# Side chains at the interface of a minibinder and a transcriptional regulator

The target is a transcriptional regulator.

Target sequence: MKLIVAVVQDKDVPKLMEEIVKAGFSATKLASTGGFLREGNSTFLIGVEEDQVERVLDVIKKTCRSREQLVTPVTPVGPGESYVPYPIGVIVGGATVFILNVDRFIKI

Starting binder sequence: SPPLTKIEKEQIIDAVIIAVIMGPPIGRQVIRGAINLAKDDAELLQEMKETLQALLADAKKKGDKKRYKFTQELLKMVNAQIAANQ

Modelled complex:
């Protein structure tokens, strides 16, 4: 079970939400936190099964138009570390994306 | 690694704020990812530290003891990376 945390540019928000729902995923946009979040970006939480992560990343890549920027895959924390999940940070277009392990995901 | 763009740096700072809001264990994973993205950018690591210090002060002002303690944990993680780079 994976949690995708995507920080995206606000100009891409309406299209990204539309495409995520069309692809059959649920996303939650985080509310502002007393003015600490910067203007121009929004953060999405998308809970998915591991075999669906690539599909979500493809949607984000398609909708969050890439600037002429390097896409740098983040090397996971080494597998020998006890109790440490493997966070994977991926930079896609105008979005910064973190892929997290979750112990369980409950949809109510 | 190529240098981070302005947009990428701003998004990484938002991720630091999100890590504090989400709390453990999610926030810990987010901060580890943010630190890894910023590891070769001393100025960005310093901005992450300053952001956490501001969030720590806010948690203290609001009396939010759980967030204060967790923000201290995250700040220690960023400081460890800064120290490791020296």

All structures and outcomes here come from computation, not from experiment.

## Helix 2 against the target's strands

Trial 1 changes binder glycine 33 to tyrosine, and the variant is predicted to bind the target worse. Gly33, in helix 2, only grazes target Phe98, whereas tyrosine lies against both Phe98 and Leu100. Those added contacts do not explain the loss, though a large ring may be hard to fit where helix and strand come close. Glycine stays.

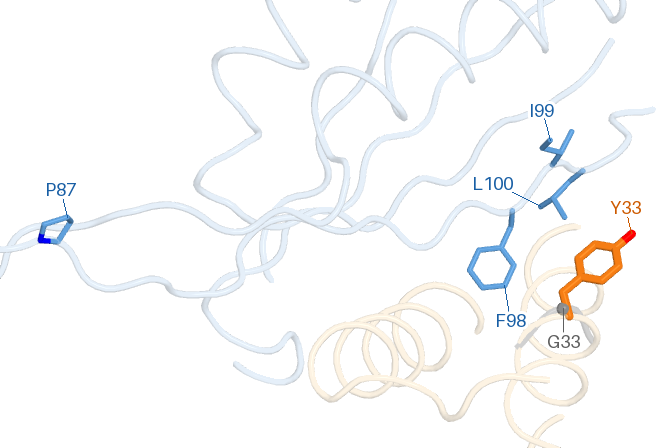
Binder glycine 33 to tyrosine near target Phe98 and Leu100, with the old side chain gray, the new one orange and target residues blue. Only one of the repeated predictions is pictured each time, with dashes for its possible hydrogen bonds; the text goes by what most predictions agree on, which may be fewer bonds.

In trial 2, where binder valine 30 is changed to leucine, predicted affinity climbs. Valine scarcely reaches target Val5, Phe98 and Leu100, while leucine, one carbon longer, packs against them all. It probably fills this hydrophobic patch more completely. Binder Gln29 also gains packing with target Asn101, and binder Leu37 with target Gly89. Leu30 is carried into the best design so far, which is always the basis and comparison for the next trial.

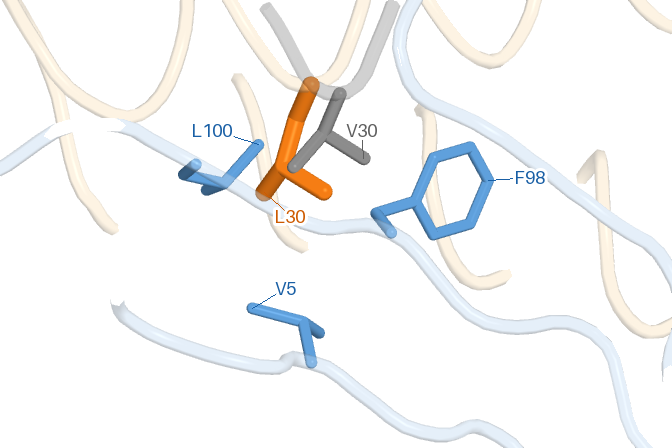
Binder valine 30 to leucine, with target Val5, Phe98 and Leu100.

Trial 3 changes binder glutamate 8 to histidine, glutamine 29 to leucine and asparagine 36 to aspartate. With these edits, the binder is expected to hold the target more loosely. His8 loses glutamate's contact with target Ile91, and Asp36 has no lasting partner. Leu29 still meets target Leu100 but lacks the amide that hydrogen-bonds to the Asn101 backbone. The losses at positions 8 and 29 could both matter, and no edit is kept.

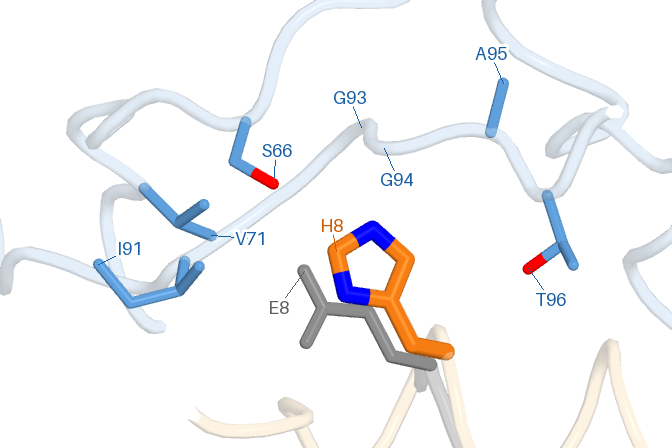
Binder glutamate 8 to histidine, with target Ile91, Gly94 and Thr96.

Trial 4 changes binder leucine 30 back to valine and asparagine 36 to arginine. Predicted binding drops sharply. Val30 leaves target Val5 and only brushes Phe98 and Leu100, the binder shifts, and the packing gained by its Gln29 and Leu37 disappears. Arg36 makes no stable contact. This agrees with trial 2 on the value of leucine, although arginine may add to the damage. Both edits are dropped.

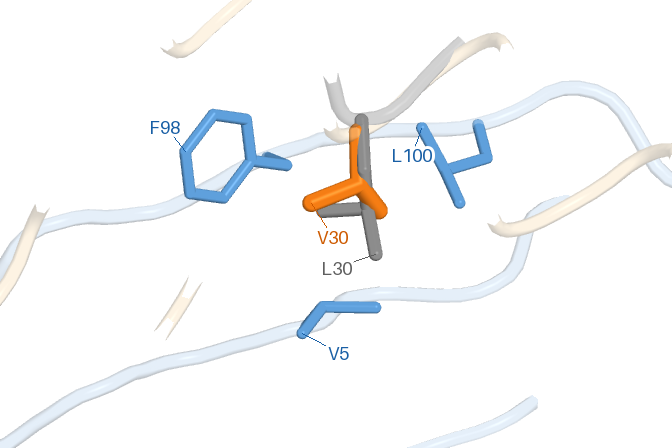
Binder leucine 30 to valine, with target Val5, Phe98 and Leu100.

Trial 5 changes binder isoleucine 21 to threonine, glutamine 29 to leucine and glycine 33 to leucine. The computed effect on binding is strongly unfavorable. Neither residue at position 21 engages the target, and Leu29 again forfeits the hydrogen bond to target Asn101. Leu33 reaches target Phe98 and Leu100, but the binder moves, and its Leu30, Ala34 and Leu37 each lose packing. As with tyrosine, bulk at position 33 may hinder the seating of helix 2, though this trial cannot isolate it. Nothing carries forward.

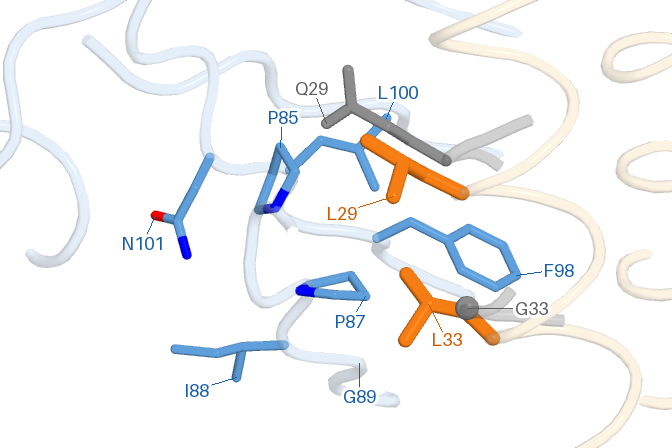
Binder glutamine 29 to leucine and glycine 33 to leucine, with target Phe98, Leu100 and Asn101.

## Helix 1, its neighbors and the target's Arg38 loop

Trial 6 changes binder glutamate 8 to tyrosine, aspartate 14 to tyrosine and leucine 37 to methionine. This variant is predicted to bind worse. Tyr14 spreads across target Val7, Leu37, Asn41 and Ser42, trading a hydrogen bond to the Arg38 backbone for one to the Asn41 backbone. Tyr8 loses target Ile91, while Met37 keeps target Phe98 but exchanges Gly89, Val90 and Ile91 for Thr96. The binder repositions, and its new contacts apparently fail to repay the old ones. The edits are discarded.

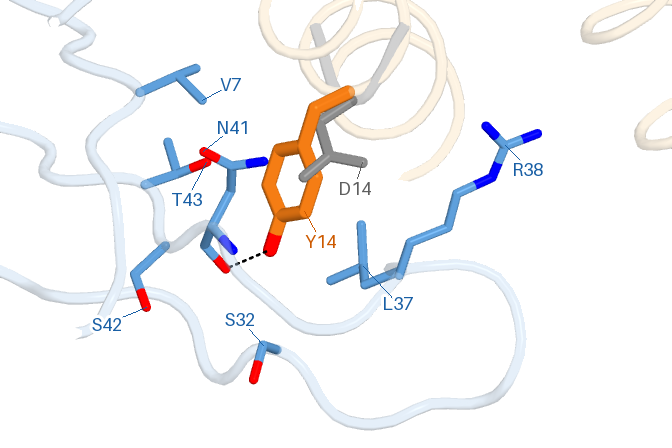
Binder aspartate 14 to tyrosine, with target Val7, Leu37, Arg38 and Asn41.

In trial 7, where binder proline 2 goes to isoleucine, glutamate 10 to arginine and arginine 32 to lysine, modelled affinity is preserved. Positions 2 and 32 have little or no contact either way. Arg10 hydrogen-bonds to the backbone of target Glu39 but brings a positive charge close to target Arg38, so gain and repulsion may cancel. The best design so far stands.

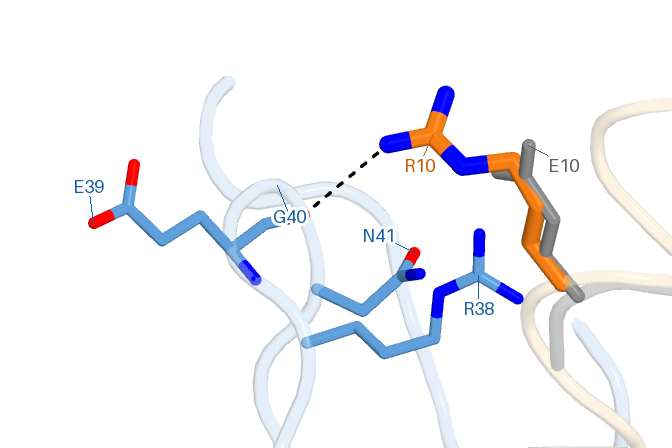
Binder glutamate 10 to arginine, with target Arg38 and Glu39.

Trial 8 changes binder isoleucine 17 to threonine, after which the binder is expected to bind much as before. Both side chains rest against target Phe36 and Leu37. Threonine is smaller and more polar but shares isoleucine's branching next to the backbone, which may be enough for this loop. The edit is not retained.

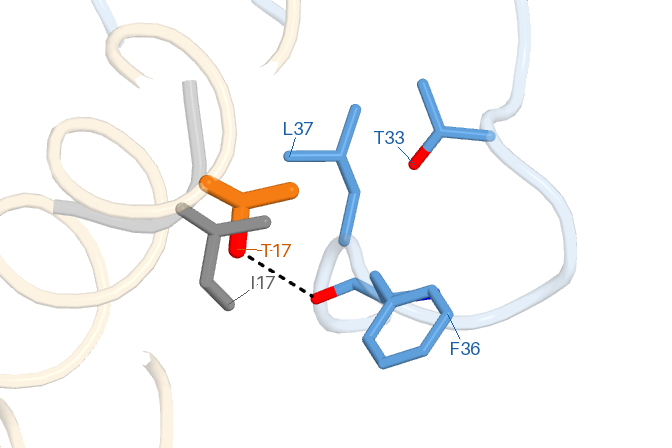
Binder isoleucine 17 to threonine, with target Phe36 and Leu37.

Trial 9 changes binder glutamine 11 to methionine and leucine 37 to valine. Predicted binding falls steeply. Gln11 hydrogen-bonds to the backbone of target Val7, Gly94 and Thr96, and to the Asn41 and Thr96 side chains. Methionine occupies much the same site without any of those bonds, and the shorter Val37 loses its hold on the target. The binder shifts, costing its Ile7, Glu8 and Gln29 some packing. Either edit could be responsible, and neither is kept.

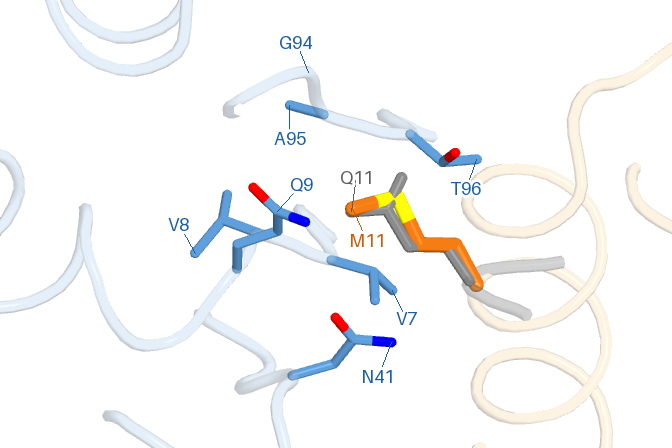
Binder glutamine 11 to methionine, with target Val7, Asn41, Gly94 and Thr96.

Trial 10 changes binder glutamate 10 to asparagine and asparagine 36 to arginine. The computed effect on binding is about neutral. Asn10 packs against and hydrogen-bonds to target Arg38, which glutamate only skims, while Arg36 gives up faint contact with target Val74 and Thr75. An added hydrogen bond need not improve a design, and these edits are left behind.

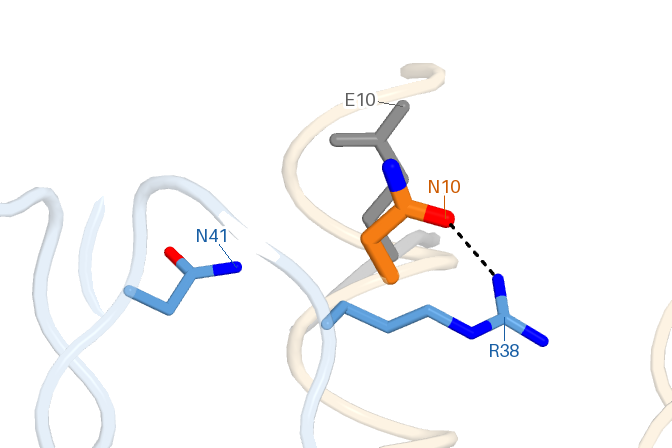
Binder glutamate 10 to asparagine, with target Arg38 and Asn41.

Trial 11 changes binder glutamine 11 to methionine, isoleucine 13 to valine and asparagine 36 to arginine. The variant is predicted to bind far worse. Met11 again lacks glutamine's hydrogen bonds, Val13 hardly reaches target Arg38, and Arg36 remains unengaged. The binder shifts and loses the same surrounding contacts as in trial 9. Since Met11 is the shared edit, the missing polar network is the likeliest cause, though it is not tested alone. All three edits are dropped.

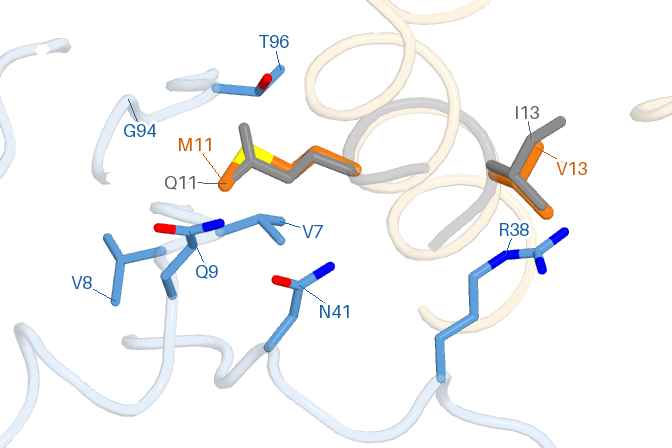
Binder glutamine 11 to methionine and isoleucine 13 to valine, with target Val7, Arg38 and Thr96.

In trial 12, where binder isoleucine 17 goes to valine and isoleucine 21 to glutamate, predicted affinity rises. Val17 maintains contact with target Phe36 and Leu37, as threonine does. Ile21 has no persistent partner in the best design so far, whereas Glu21 settles against target Thr33. A longer, polar side chain may suit this loop, but the credit belongs to the pair. Both edits carry forward.

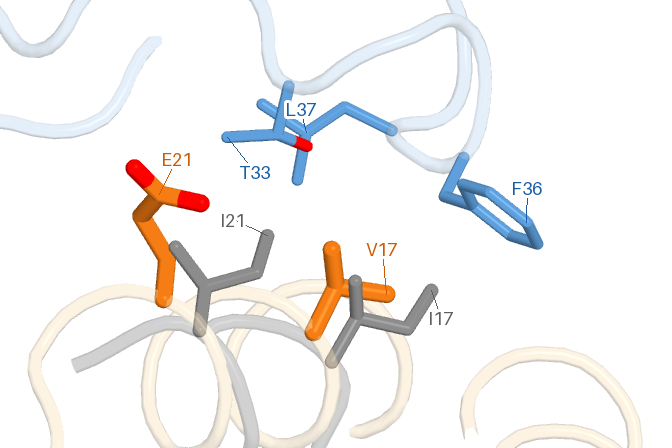
Binder isoleucine 17 to valine and isoleucine 21 to glutamate, with target Thr33, Phe36 and Leu37.

## Across both helices and the N-terminal loop

Trial 13 changes binder arginine 32 to histidine and alanine 34 to leucine. With these edits, the binder is expected to bind much more loosely. Position 32 stays clear of the target. Leu34 touches target Phe98 just as alanine does, but binder Leu30 loses target Val5, even as binder Asp14 gains packing with target Arg38. The larger residue at position 34 may pry helix 2 from its hydrophobic patch. Neither edit stays.

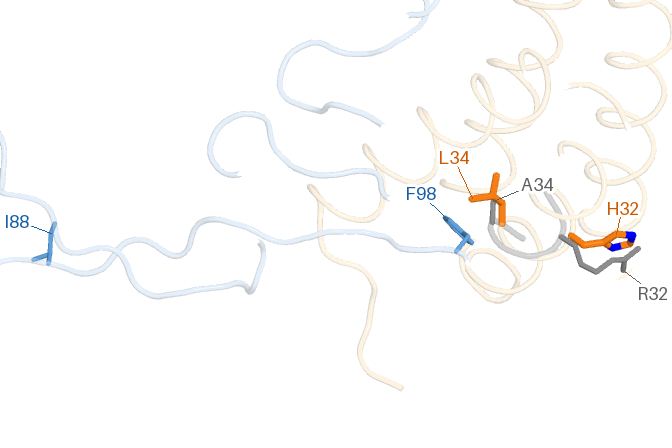
Binder alanine 34 to leucine and arginine 32 to histidine, with target Ile88 and Phe98.

Trial 14 changes binder isoleucine 7 to threonine, glutamate 10 to aspartate and methionine 22 to leucine. Predicted binding rises. Thr7 and Leu22 keep their predecessors' partners, target Gln9 and Leu45 respectively. Asp10 adds a salt bridge to target Arg38, and binder Ile13 and Asp14 gain packing against that arginine too. The shorter acid plausibly places its charge better, although its contribution is not isolated. All three edits join the best design so far.

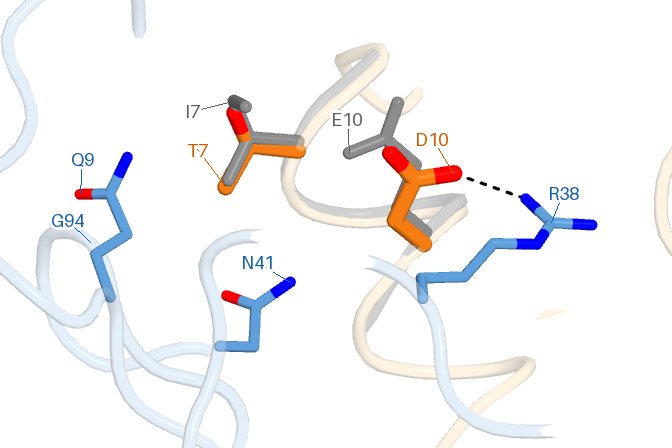
Binder isoleucine 7 to threonine and glutamate 10 to aspartate, with target Gln9 and Arg38.

Trial 15 changes binder proline 2 to valine, with essentially no computed effect on binding. Pro2, in the N-terminal loop, now lies against target Gln69 and Val71, while valine only brushes Val71, Thr72 and Pro73. This peripheral packing seems to contribute little. Proline remains.

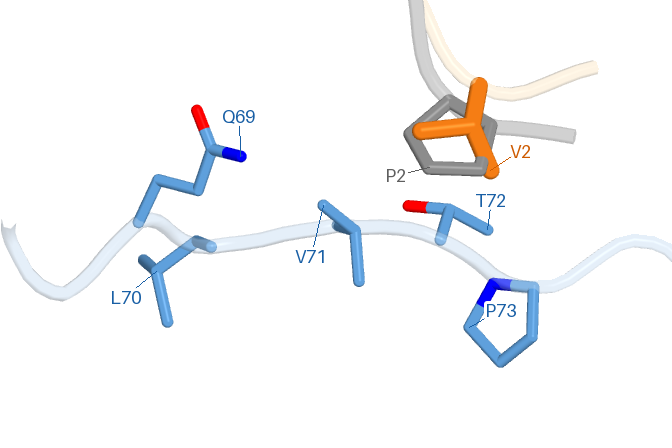
Binder proline 2 to valine, with target Gln69, Val71 and Pro73.

Trial 16 changes binder glutamate 8 to arginine and aspartate 14 to lysine. This variant is predicted to bind worse. Arg8 keeps target Ile91 and adds hydrogen bonds to the Gly93 and Gly94 backbone. Lys14, however, leaves target Leu37 and Arg38 for Val7, Asn41 and Ser42, and binder Val17 and Ile18 also lose target Leu37. As with Tyr14, letting go of the Arg38 backbone may outweigh the gains. Both edits are set aside.

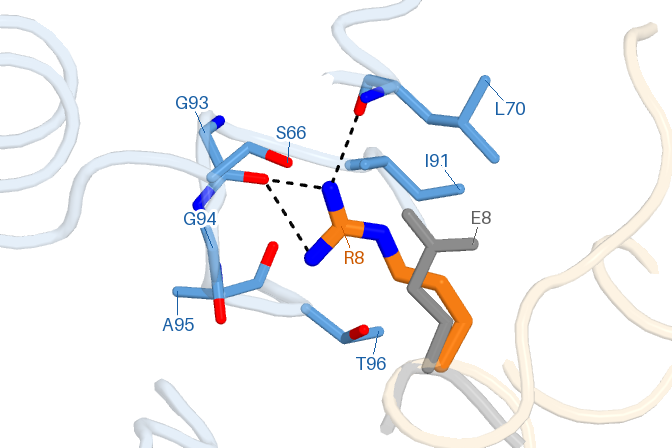
Binder glutamate 8 to arginine, with target Ile91, Gly93 and Gly94.

In trial 17, where binder threonine 5 goes to lysine, alanine 15 to methionine and isoleucine 26 to valine, modelled affinity falls markedly. Lys5 approaches the like charge of target Arg67. Met15 extends beyond target Phe98 to Val5 and Val7, perhaps crowding the interface. Val26 retains target Leu3 but loses Val102 and Ile106. Binder Leu30 gains target Leu100, while binder Gln29 and Leu37 lose some packing. Any of the edits could contribute, and none is kept.

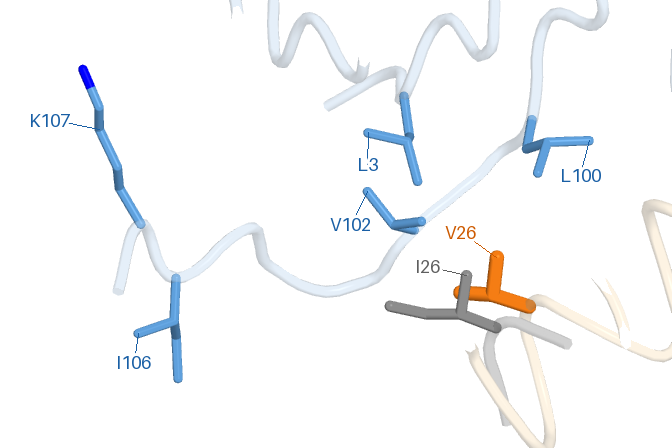
Binder isoleucine 26 to valine, with target Leu3, Val102 and Ile106.

Trial 18 changes binder isoleucine 13 to asparagine, glutamine 29 to phenylalanine and leucine 30 to proline. The binder is then expected to hold the target far more loosely. Asn13 still meets target Arg38. Phe29 contacts target Pro87 and Leu100 but loses the Asn101 hydrogen bond, and Pro30 trades target Val5 and Phe98 for Leu100. Binder Ile18 also loses target Leu37. Proline lacks a backbone amide hydrogen, so it may also distort helix 2. The edits are discarded.

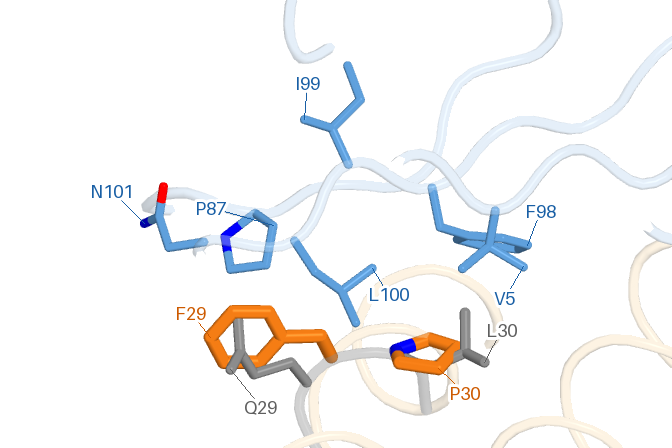
Binder glutamine 29 to phenylalanine and leucine 30 to proline, with target Val5, Phe98, Leu100 and Asn101.

## The whole interface

The best design overall comes from trial 14 and is predicted to bind far better than the start. It differs by Thr7, Asp10, Val17, Glu21, Leu22 and Leu30.

Final binder sequence: SPPLTKTEKDQIIDAVVIAVELGPPIGRQLIRGAINLAKDDAELLQEMKETLQALLADAKKKGDKKRYKFTQELLKMVNAQIAANQ

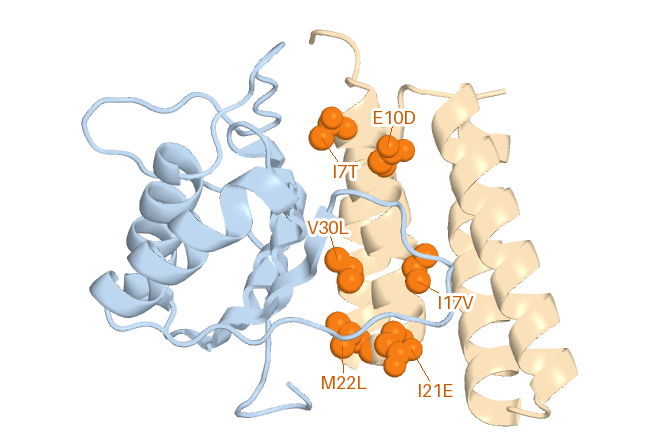
The final complex, with the target pale blue, the binder pale orange and side chains that differ from the start as orange spheres.

Against the target's strands, the predictions favor hydrophobic side chains of matched size. The clearest case is leucine at binder position 30, reaching target Val5 and Phe98. Binder Gly33 is favored over bulkier residues, and combined edits suggest keeping Ala15 and Ala34 small while preserving the reach of binder Ile26 and Leu37.

The predictions also favor polar groups that meet the target's backbone: binder Gln11 at target Val7, Gly94 and Thr96, binder Asp14 at target Arg38, and binder Gln29 at target Asn101. Along the target's loop, the favored combination places binder Asp10 by Arg38 and binder Glu21 by Thr33, while binder position 17 accepts isoleucine, threonine or valine against Phe36 and Leu37. Most of these preferences are inferred from grouped edits.

The predictions argue against crowding target Phe98, replacing the hydrogen-bonding glutamines with hydrophobic residues, and putting valine or proline at binder position 30. Extra contact seems to help only when the surrounding fit survives.